A largely helical surface where greasy side chains lie among charged ones poses a double problem: a binder must bury the hydrophobic groups while compensating any polar group it takes out of water. Here that surface belongs to Cmr5, a CRISPR type III-B/RAMP module-associated protein from the Terrabacteria group, and the binder is a nanobody. Every structure and every change in binding described below is a computational prediction, untested by experiment.

Target sequence: MSLVTRAQQDMKKALELVRSLENEDAEVKNIYGGLCHNFPILVRQSGLCQALAFSADKASGEGHRARAHQKLLEHVAAILGAKNALETVQGADAIGYMHHTRRVLSAWVYFKRFAASVLGVHTGGRDAGQ

Starting nanobody: DVQLVESGGGLVQAGGSLRLSCAASGFTSSGLFEYWGRQAPGKGREWVSGIFAEDGETAYASSVKGRFTISRDNAKNTLYLQMNNLKPEDTALYYCARLVEDGTTLPTYWGQGTQVTVSS

A model of the two together, with the target as the first chain:
Amino acid sequence: MSLVTRAQQDMKKALELVRSLENEDAEVKNIYGGLCHNFPILVRQSGLCQALAFSADKASGEGHRARAHQKLLEHVAAILGAKNALETVQGADAIGYMHHTRRVLSAWVYFKRFAASVLGVHTGGRDAGQ
Amino acid sequence: DVQLVESGGGLVQAGGSLRLSCAASGFTSSGLFEYWGRQAPGKGREWVSGIFAEDGETAYASSVKGRFTISRDNAKNTLYLQMNNLKPEDTALYYCARLVEDGTTLPTYWGQGTQVTVSS
């Protein structure tokens, strides 16, 4: 039994969560991939709470876009170990908020990569490969 | 320079088996996650299977689970994909890839691929 770092735990969880979308509608997967690219940008620009509130608003309907936002929120909640991502972040004190923000940003590097590799979707930006 | 070179592809009848190899060279840092993907003519890329470098835990796409086995020989720095009970829909260019931690980024490196063709 090996000891696994927090980053390795988040990498494995990201793979598991992205794989759970393997059989989703192609349009849902495409939108989710775009969200994986744009979400950390929105978090850095406007803060974690604002970014989650935006997705919660979009998730309130039906259709492919709403479902993609629902999945994003579920995946953030899973990374934070919470039942509801927005409520958890809204209830956090300043230190907790900073921890949640750091955790989400570092985990979303893996989500972006796995969305591209596992779901076969384009997430924007250039890959630093060969 | 880093390099990933796939081999072992070919033409095989449905129900048959192939073993793909991916030899890695030139890498100076540990990979985090190594995987196989495939691309059928006229279709997008599809993830097939991956293995975590730290503890060897494996994961499989639902379409290949039970038929394909990913493994790694650390001494040879080589990734394998044992493909059993092959079906015509498995026909694709198979490529290996390695996700590497490189300071501030997580670059992915991949090979050029090896063709697998499964006839009915």

Numbering is sequential along each chain, with no antibody scheme. Each variant is made from and compared with the working design, the best so far.

## Variant 1: CDR2

Q: What does E54D do to the starting nanobody?

A: It is predicted to diminish binding, so the start remains the working design. Binder Glu54 packs against and hydrogen-bonds to target Gln8. Aspartate keeps the charge with less reach, which may matter in this setting, but the variant cannot be placed reliably enough to tell.

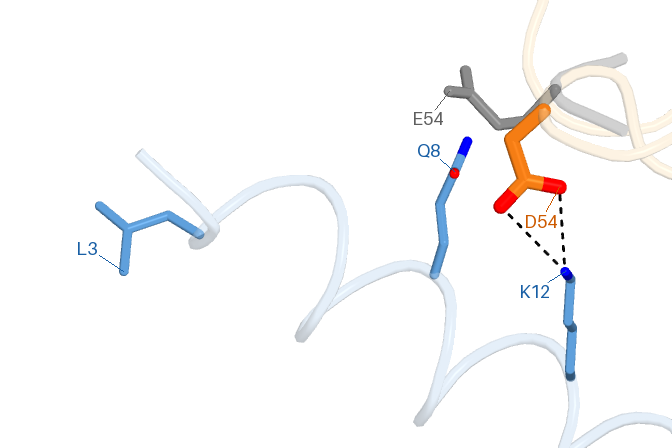
E54D near target Gln8 and Lys12, with the old side chain gray, the new one orange and target residues blue. Each close-up shows one of several predicted models, with close polar atoms joined by dashes; a bond that most other predictions lack is treated as absent in the text.

## Variant 2: CDR3

Q: How does L99Y fare?

A: This variant is more likely to bind, by the model, and becomes the working design. Binder Leu99 only grazes target Arg113 and Phe114. Tyrosine packs against both and hydrogen-bonds to target Ser117 and the Arg113 backbone. A ring with a polar tip seems to suit this mixed patch. Binder Phe33 also gains contact with target Met11, and binder Thr105 a backbone hydrogen bond to target Arg113.

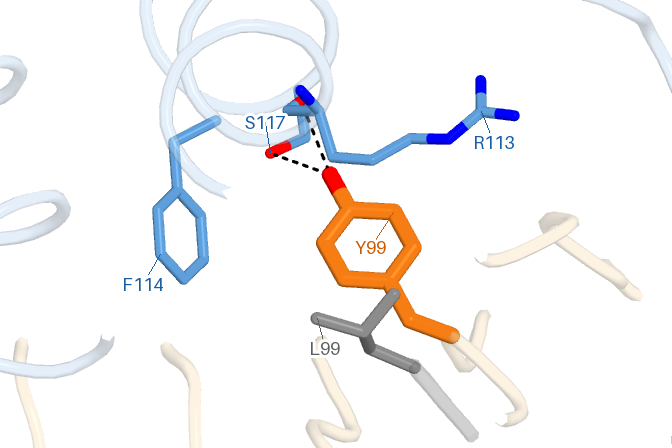
L99Y beside target Arg113, Phe114 and Ser117.

## Variant 3: CDR3

Q: What follows from Y99I+T105S+L106I+P107M?

A: Predicted binding diminishes sharply, and the edits are dropped. In the working design, binder Tyr99, Thr105 and Leu106 all hydrogen-bond with target Arg113, and Leu106 also rests on target Val109 and Tyr110. Losing the tyrosine and reshaping the loop may undo this cluster, though no dependable pose emerges.

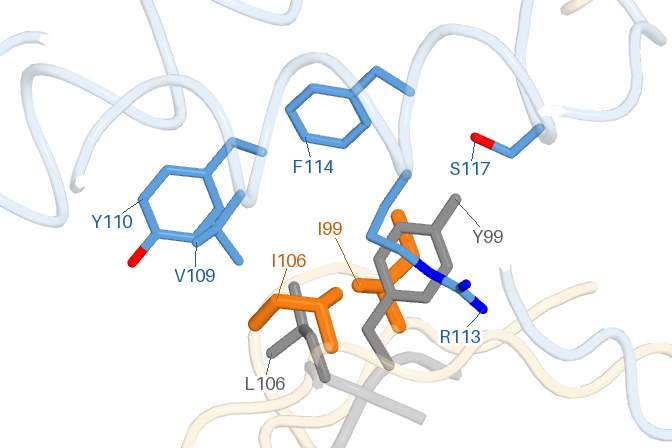
L106I and Y99I near target Val109, Tyr110, Arg113 and Phe114.

## Variant 4: CDR2 and CDR3

Q: What is the effect of E57S+P107V+T108D?

A: By the model, binding is less likely, so the working design stays. Binder Asp108 gains a salt bridge to target Arg113 in place of a backbone hydrogen bond with target Gly129. However, binder position 57 loses its salt bridge to target Lys12, and binder Thr105 its bond to Arg113. The losses apparently outweigh the gain.

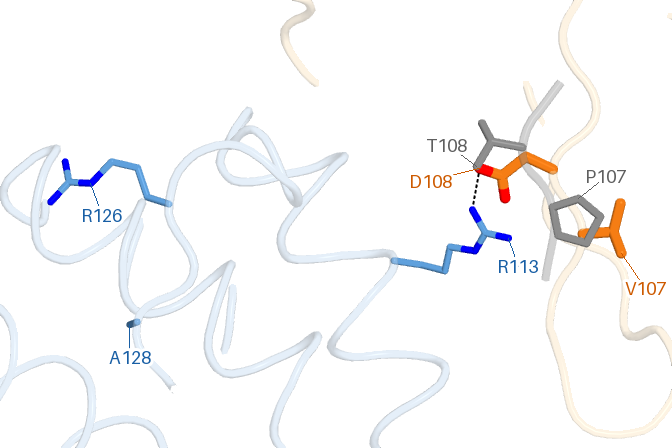
T108D and P107V near target Arg113, Arg126 and Ala128.

## Variant 5: CDR2 and CDR3

Q: How does F52G+E54Q+L106E+T108Q compare?

A: It is far less likely to bind, by the model, and is discarded. Glycine removes the binder ring that covers target Met11, Lys12 and Leu15, while binder Glu106 would bring charge against target Val109 and Tyr110. Either could be costly, but the variant has no trustworthy placement.

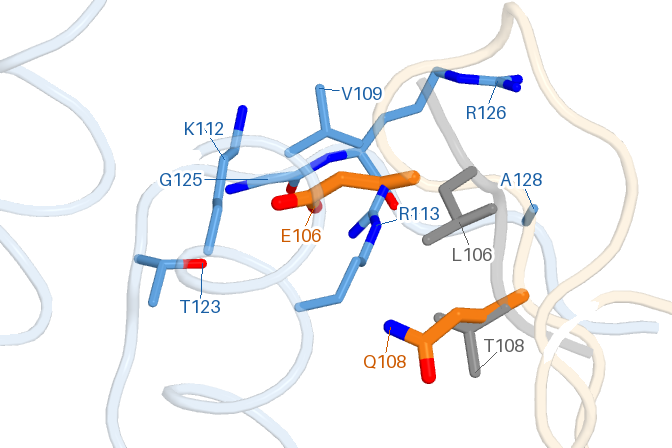
L106E and T108Q overlaid on the earlier pose, near target Val109 and Arg113.

## Variant 6: CDR2 and CDR3

Q: What about F52Y+E54D+T108R?

A: These edits are predicted to diminish binding greatly and are left behind. They add a hydroxyl near target Met11 and Leu15, shorten the acid facing target Gln8 and put positive charge near target Arg113. With no reliable structure, the cause stays open.

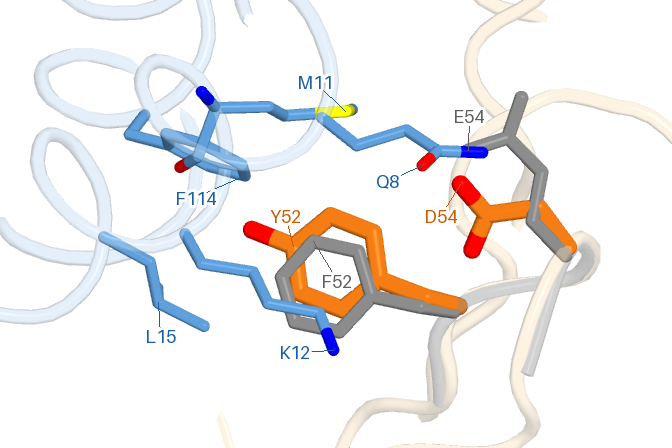
F52Y and E54D overlaid on the earlier pose, near target Gln8, Met11 and Leu15.

## Variant 7: CDR1

Q: What does F33D do?

A: Binding becomes far less likely in the model, so binder Phe33 stays. Its ring lies against target Met11, Leu15 and Phe114. Aspartate would give up that packing and bury a charge among hydrophobic groups, which probably explains why no convincing pose is found.

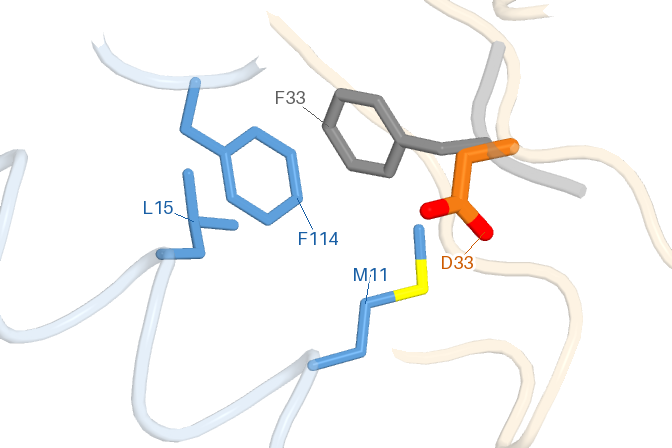
F33D overlaid on the earlier pose, beside target Met11, Leu15 and Phe114.

## Variant 8: CDR2 and CDR3

Q: How does E54D+E57S+E101R+T105D fare?

A: The combination is predicted to boost binding and is carried forward. Binder Asp54 takes over the salt bridge to target Lys12 that position 57 gives up. Binder Arg101 hydrogen-bonds to target Tyr110, where glutamate had no lasting contact, and binder Asp105 replaces a backbone hydrogen bond to target Arg113 with a salt bridge. No edit earns sole credit, but E54D, unfavorable alone, evidently fits in this company.

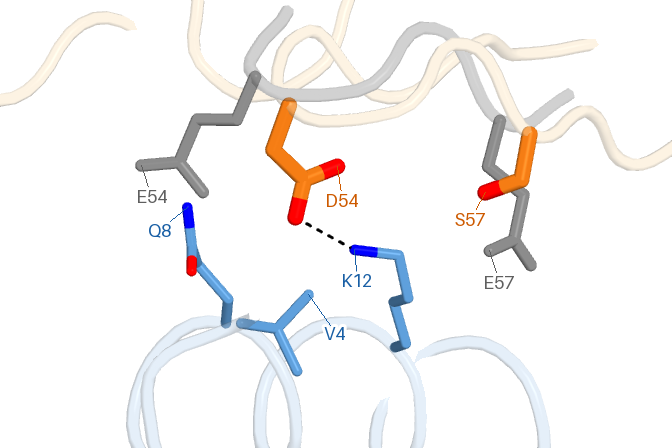
E54D and E57S near target Gln8 and Lys12.

## Variant 9: CDR3

Q: What does P107V do alone?

A: It diminishes predicted binding and is not kept. Proline and valine both merely brush target Arg113 and Ala128, so the contacts do not explain the result.

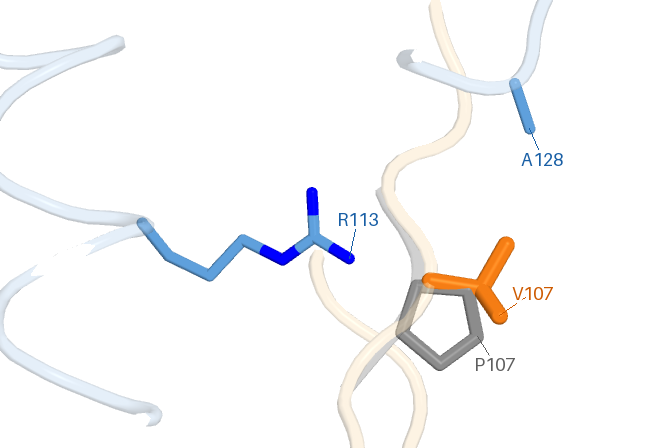
P107V near target Arg113 and Ala128.

## Variant 10: CDR1 and CDR3

Q: What follows from E34D+Y99L+D105G+T108D?

A: Predicted binding is essentially unchanged, and the working design stands. Binder Leu99 still packs against target Arg113 and Phe114 but lacks tyrosine's hydrogen bonds. The salt bridge to Arg113 moves from binder position 105 to Asp108, which also packs there and may offset the losses. Binder position 34 makes no lasting contact either way.

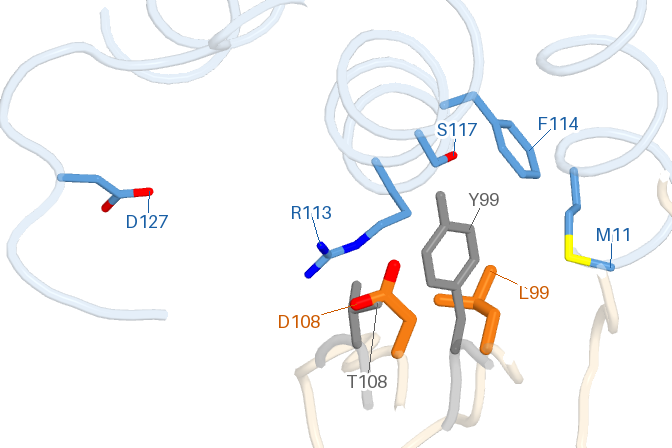
Y99L and T108D near target Arg113, Phe114 and Ser117.

## Variant 11: CDR2

Q: What is the effect of A53P?

A: The model makes binding more likely, and the edit joins the working design. Neither alanine nor proline steadily touches the target, but neighboring binder Phe52 now reaches target Phe114. Proline restricts the backbone, so it may help by holding the loop in a suitable shape.

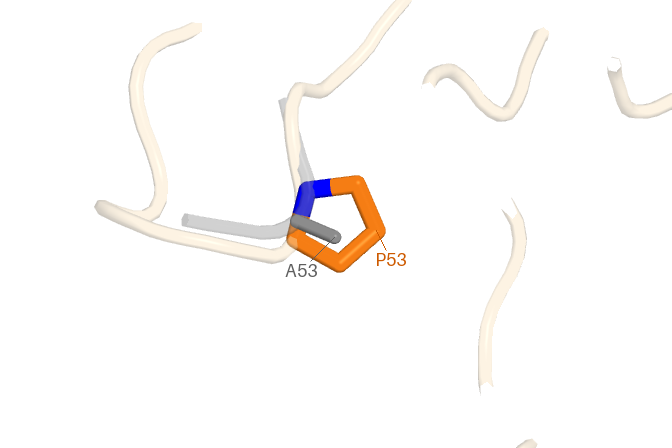
A53P, with no target residue close enough to draw.

## Variant 12: CDR2 and CDR3

Q: How does S57Y+P107V+T108D compare?

A: It is predicted to boost binding and becomes the working design. Binder Ser57 hardly reaches target Lys12, whereas tyrosine packs against target Lys12 and Glu16 and hydrogen-bonds to the latter. Binder Val107 and Asp108 touch only lightly, and position 108 loses a backbone bond to target Ala128. Binder Arg101 gains packing on target Tyr110, while binder Phe52 leaves target Phe114. The tyrosine is a plausible contributor, though it is not tested alone.

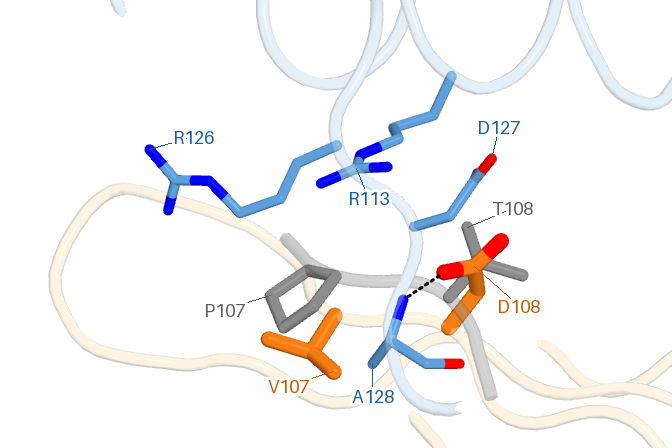
T108D and P107V near target Arg113 and Arg126.

## Variant 13: CDR3

Q: What does Y99L do alone?

A: Binding is less likely, by the model, so binder Tyr99 stays. Leucine keeps contact with target Arg113 but loses the packing on target Phe114 and the hydrogen bonds. Binder Arg101 also stops packing against target Tyr110. This mirrors variant 2, suggesting that the site rewards both ring and hydroxyl.

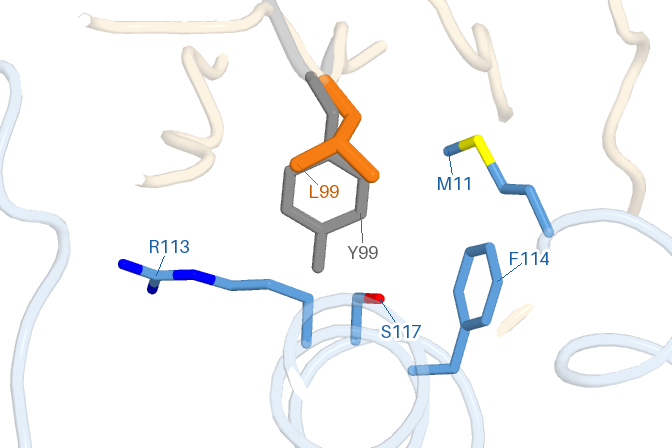
Y99L beside target Arg113, Phe114 and Ser117.

## Variant 14: CDR2 and CDR3

Q: What about Y57S+Y99L+T104D?

A: The set is predicted to diminish binding and is dropped. The binder loses its tyrosine hydrogen bonds to target Glu16, Arg113 and Ser117, and its Asp104 finds no steady partner. The pose shifts, with binder Asp108 replacing Asp105 as the partner of target Arg113, an exchange that apparently cannot make up for the missing rings.

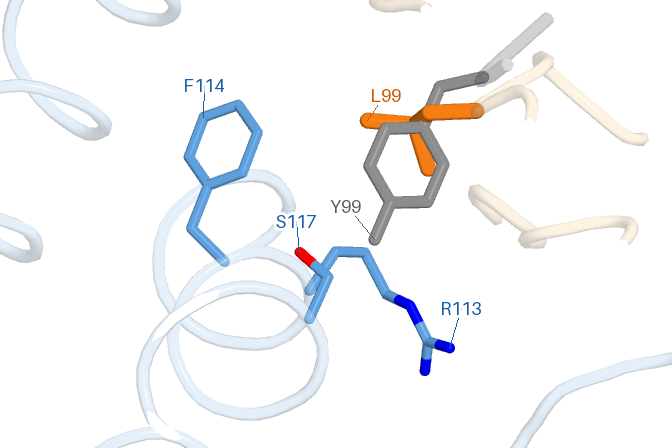
Y99L near target Arg113, Phe114 and Ser117.

## Variant 15: All three CDRs

Q: How does F33M+Y35D+Y57L+Y99D fare?

A: By the model it is much less likely to bind, and nothing is kept. The edits remove rings that lie on target Lys12, Leu15, Glu16, Arg113, Phe114 and Ser117. Lost packing and acids near hydrophobic surface are reasonable suspects, but the variant cannot be placed with confidence.

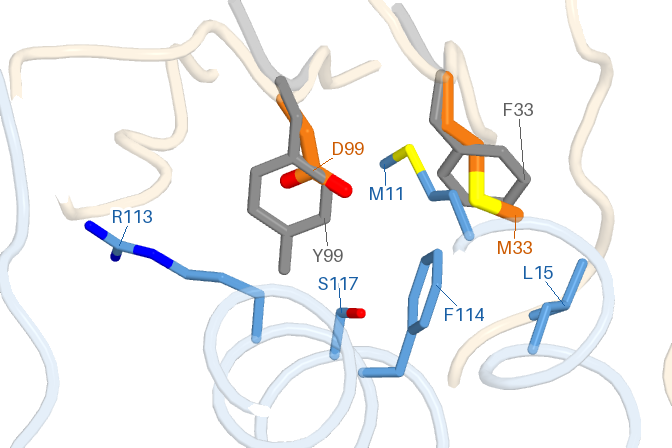
Y99D and F33M overlaid on the earlier pose, near target Leu15, Arg113 and Phe114.

## Variant 16: CDR2 and CDR3

Q: What follows from D54E+T104R+D105Y?

A: Predicted binding diminishes, leaving the working design in place. Binder Asp54 hydrogen-bonds to target Gln8 and pairs with target Lys12, whereas the longer glutamate only skims Gln8. Binder Tyr105 forfeits the salt bridge to target Arg113, and binder Arg104 adds no stable contact. The lost charge pairs probably contribute.

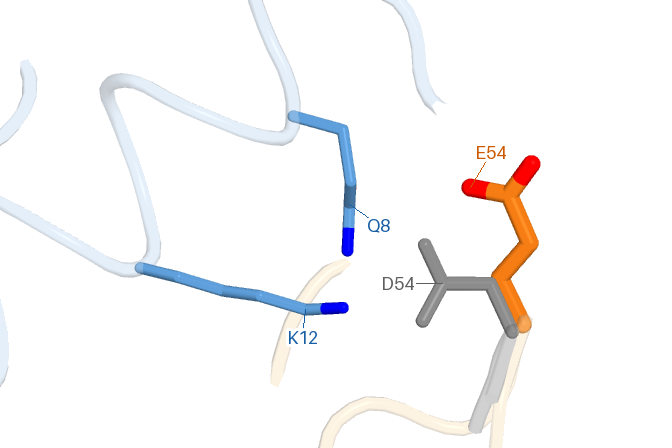
D54E beside target Gln8 and Lys12.

## Variant 17: All three CDRs

Q: What is the effect of G31T+P53A+Y99L+T104D?

A: It is predicted to diminish binding greatly and is set aside. Binder positions 31, 53 and 104 make no steady contact in the variant, yet the pose moves. The hydrogen bonds of binder Tyr99 vanish, and target Arg113 loses its bonds to binder Asp105 and Leu106 while gaining a salt bridge to binder Asp108. Removing the proline may compound the loss of the tyrosine.

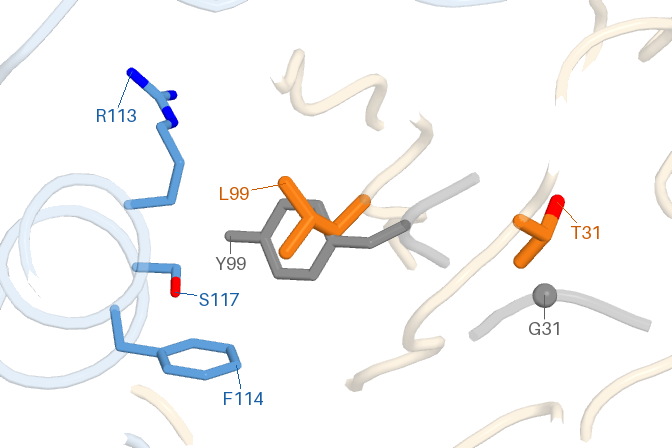
Y99L and G31T, with target Arg113, Phe114 and Ser117.

## Variant 18: All three CDRs

Q: How does F33G+Y35G+F52V+Y99R compare?

A: The model finds it far less likely to bind, and the working design stays. The edits strip away rings covering target Met11, Leu15, Phe114 and Ser117, and binder Arg99 would face the like charge of target Arg113. Both effects are plausible, though no credible pose is available to check them.

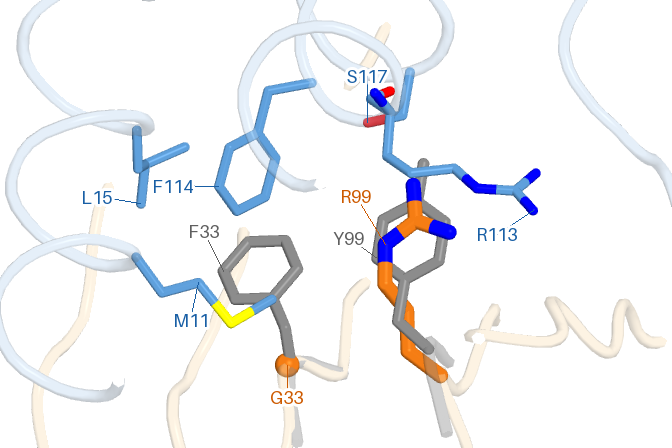
Y99R and F33G overlaid on the earlier pose, near target Leu15, Arg113 and Phe114.

## The final design

The best design overall is variant 12, which carries A53P+E54D+E57Y+L99Y+E101R+T105D+P107V+T108D relative to the start. By the model it is far more likely to bind than the starting nanobody, and its interface is predicted with confidence.

Final sequence: DVQLVESGGGLVQAGGSLRLSCAASGFTSSGLFEYWGRQAPGKGREWVSGIFPDDGYTAYASSVKGRFTISRDNAKNTLYLQMNNLKPEDTALYYCARYVRDGTDLVDYWGQGTQVTVSS

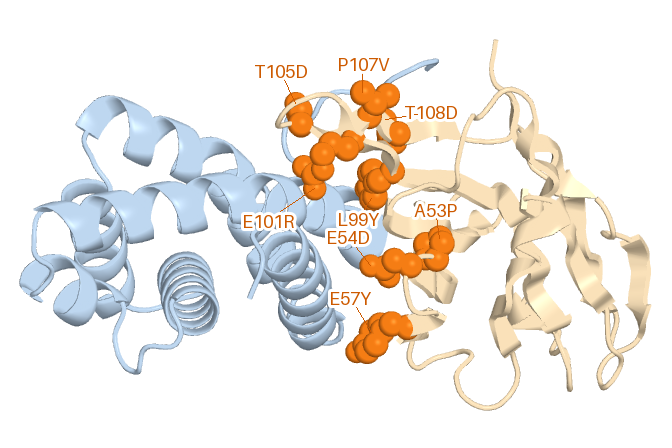
The final complex, target pale blue and binder pale orange, with side chains that differ from the start as orange spheres.

## What Cmr5 wants from a binder

The predictions favor aromatic cover for target Met11, Leu15 and Phe114, supplied by binder Phe33 and Phe52, together with binder Tyr99, which adds hydrogen bonds to target Ser117 and the Arg113 backbone. Single edits support Phe33 and Tyr99. The case for binder Phe52, Tyr35 and the hydrophobic Leu106 rests on contacts and combined edits.

Around this core, they favor acids at binder positions 54 and 105 for target Lys12 and Arg113, binder Tyr57 against target Glu16, and binder Arg101 against target Tyr110, all introduced in groups. Binder Pro53 appears to help indirectly. The framework contacts with target Arg19 and Glu22 persist but are untested.

The predictions argue against shrinking the core rings, placing charge on the hydrophobic patch and removing salt bridges without replacement. Edits at the rim, such as E54D and P107V, are best judged together with their neighbors.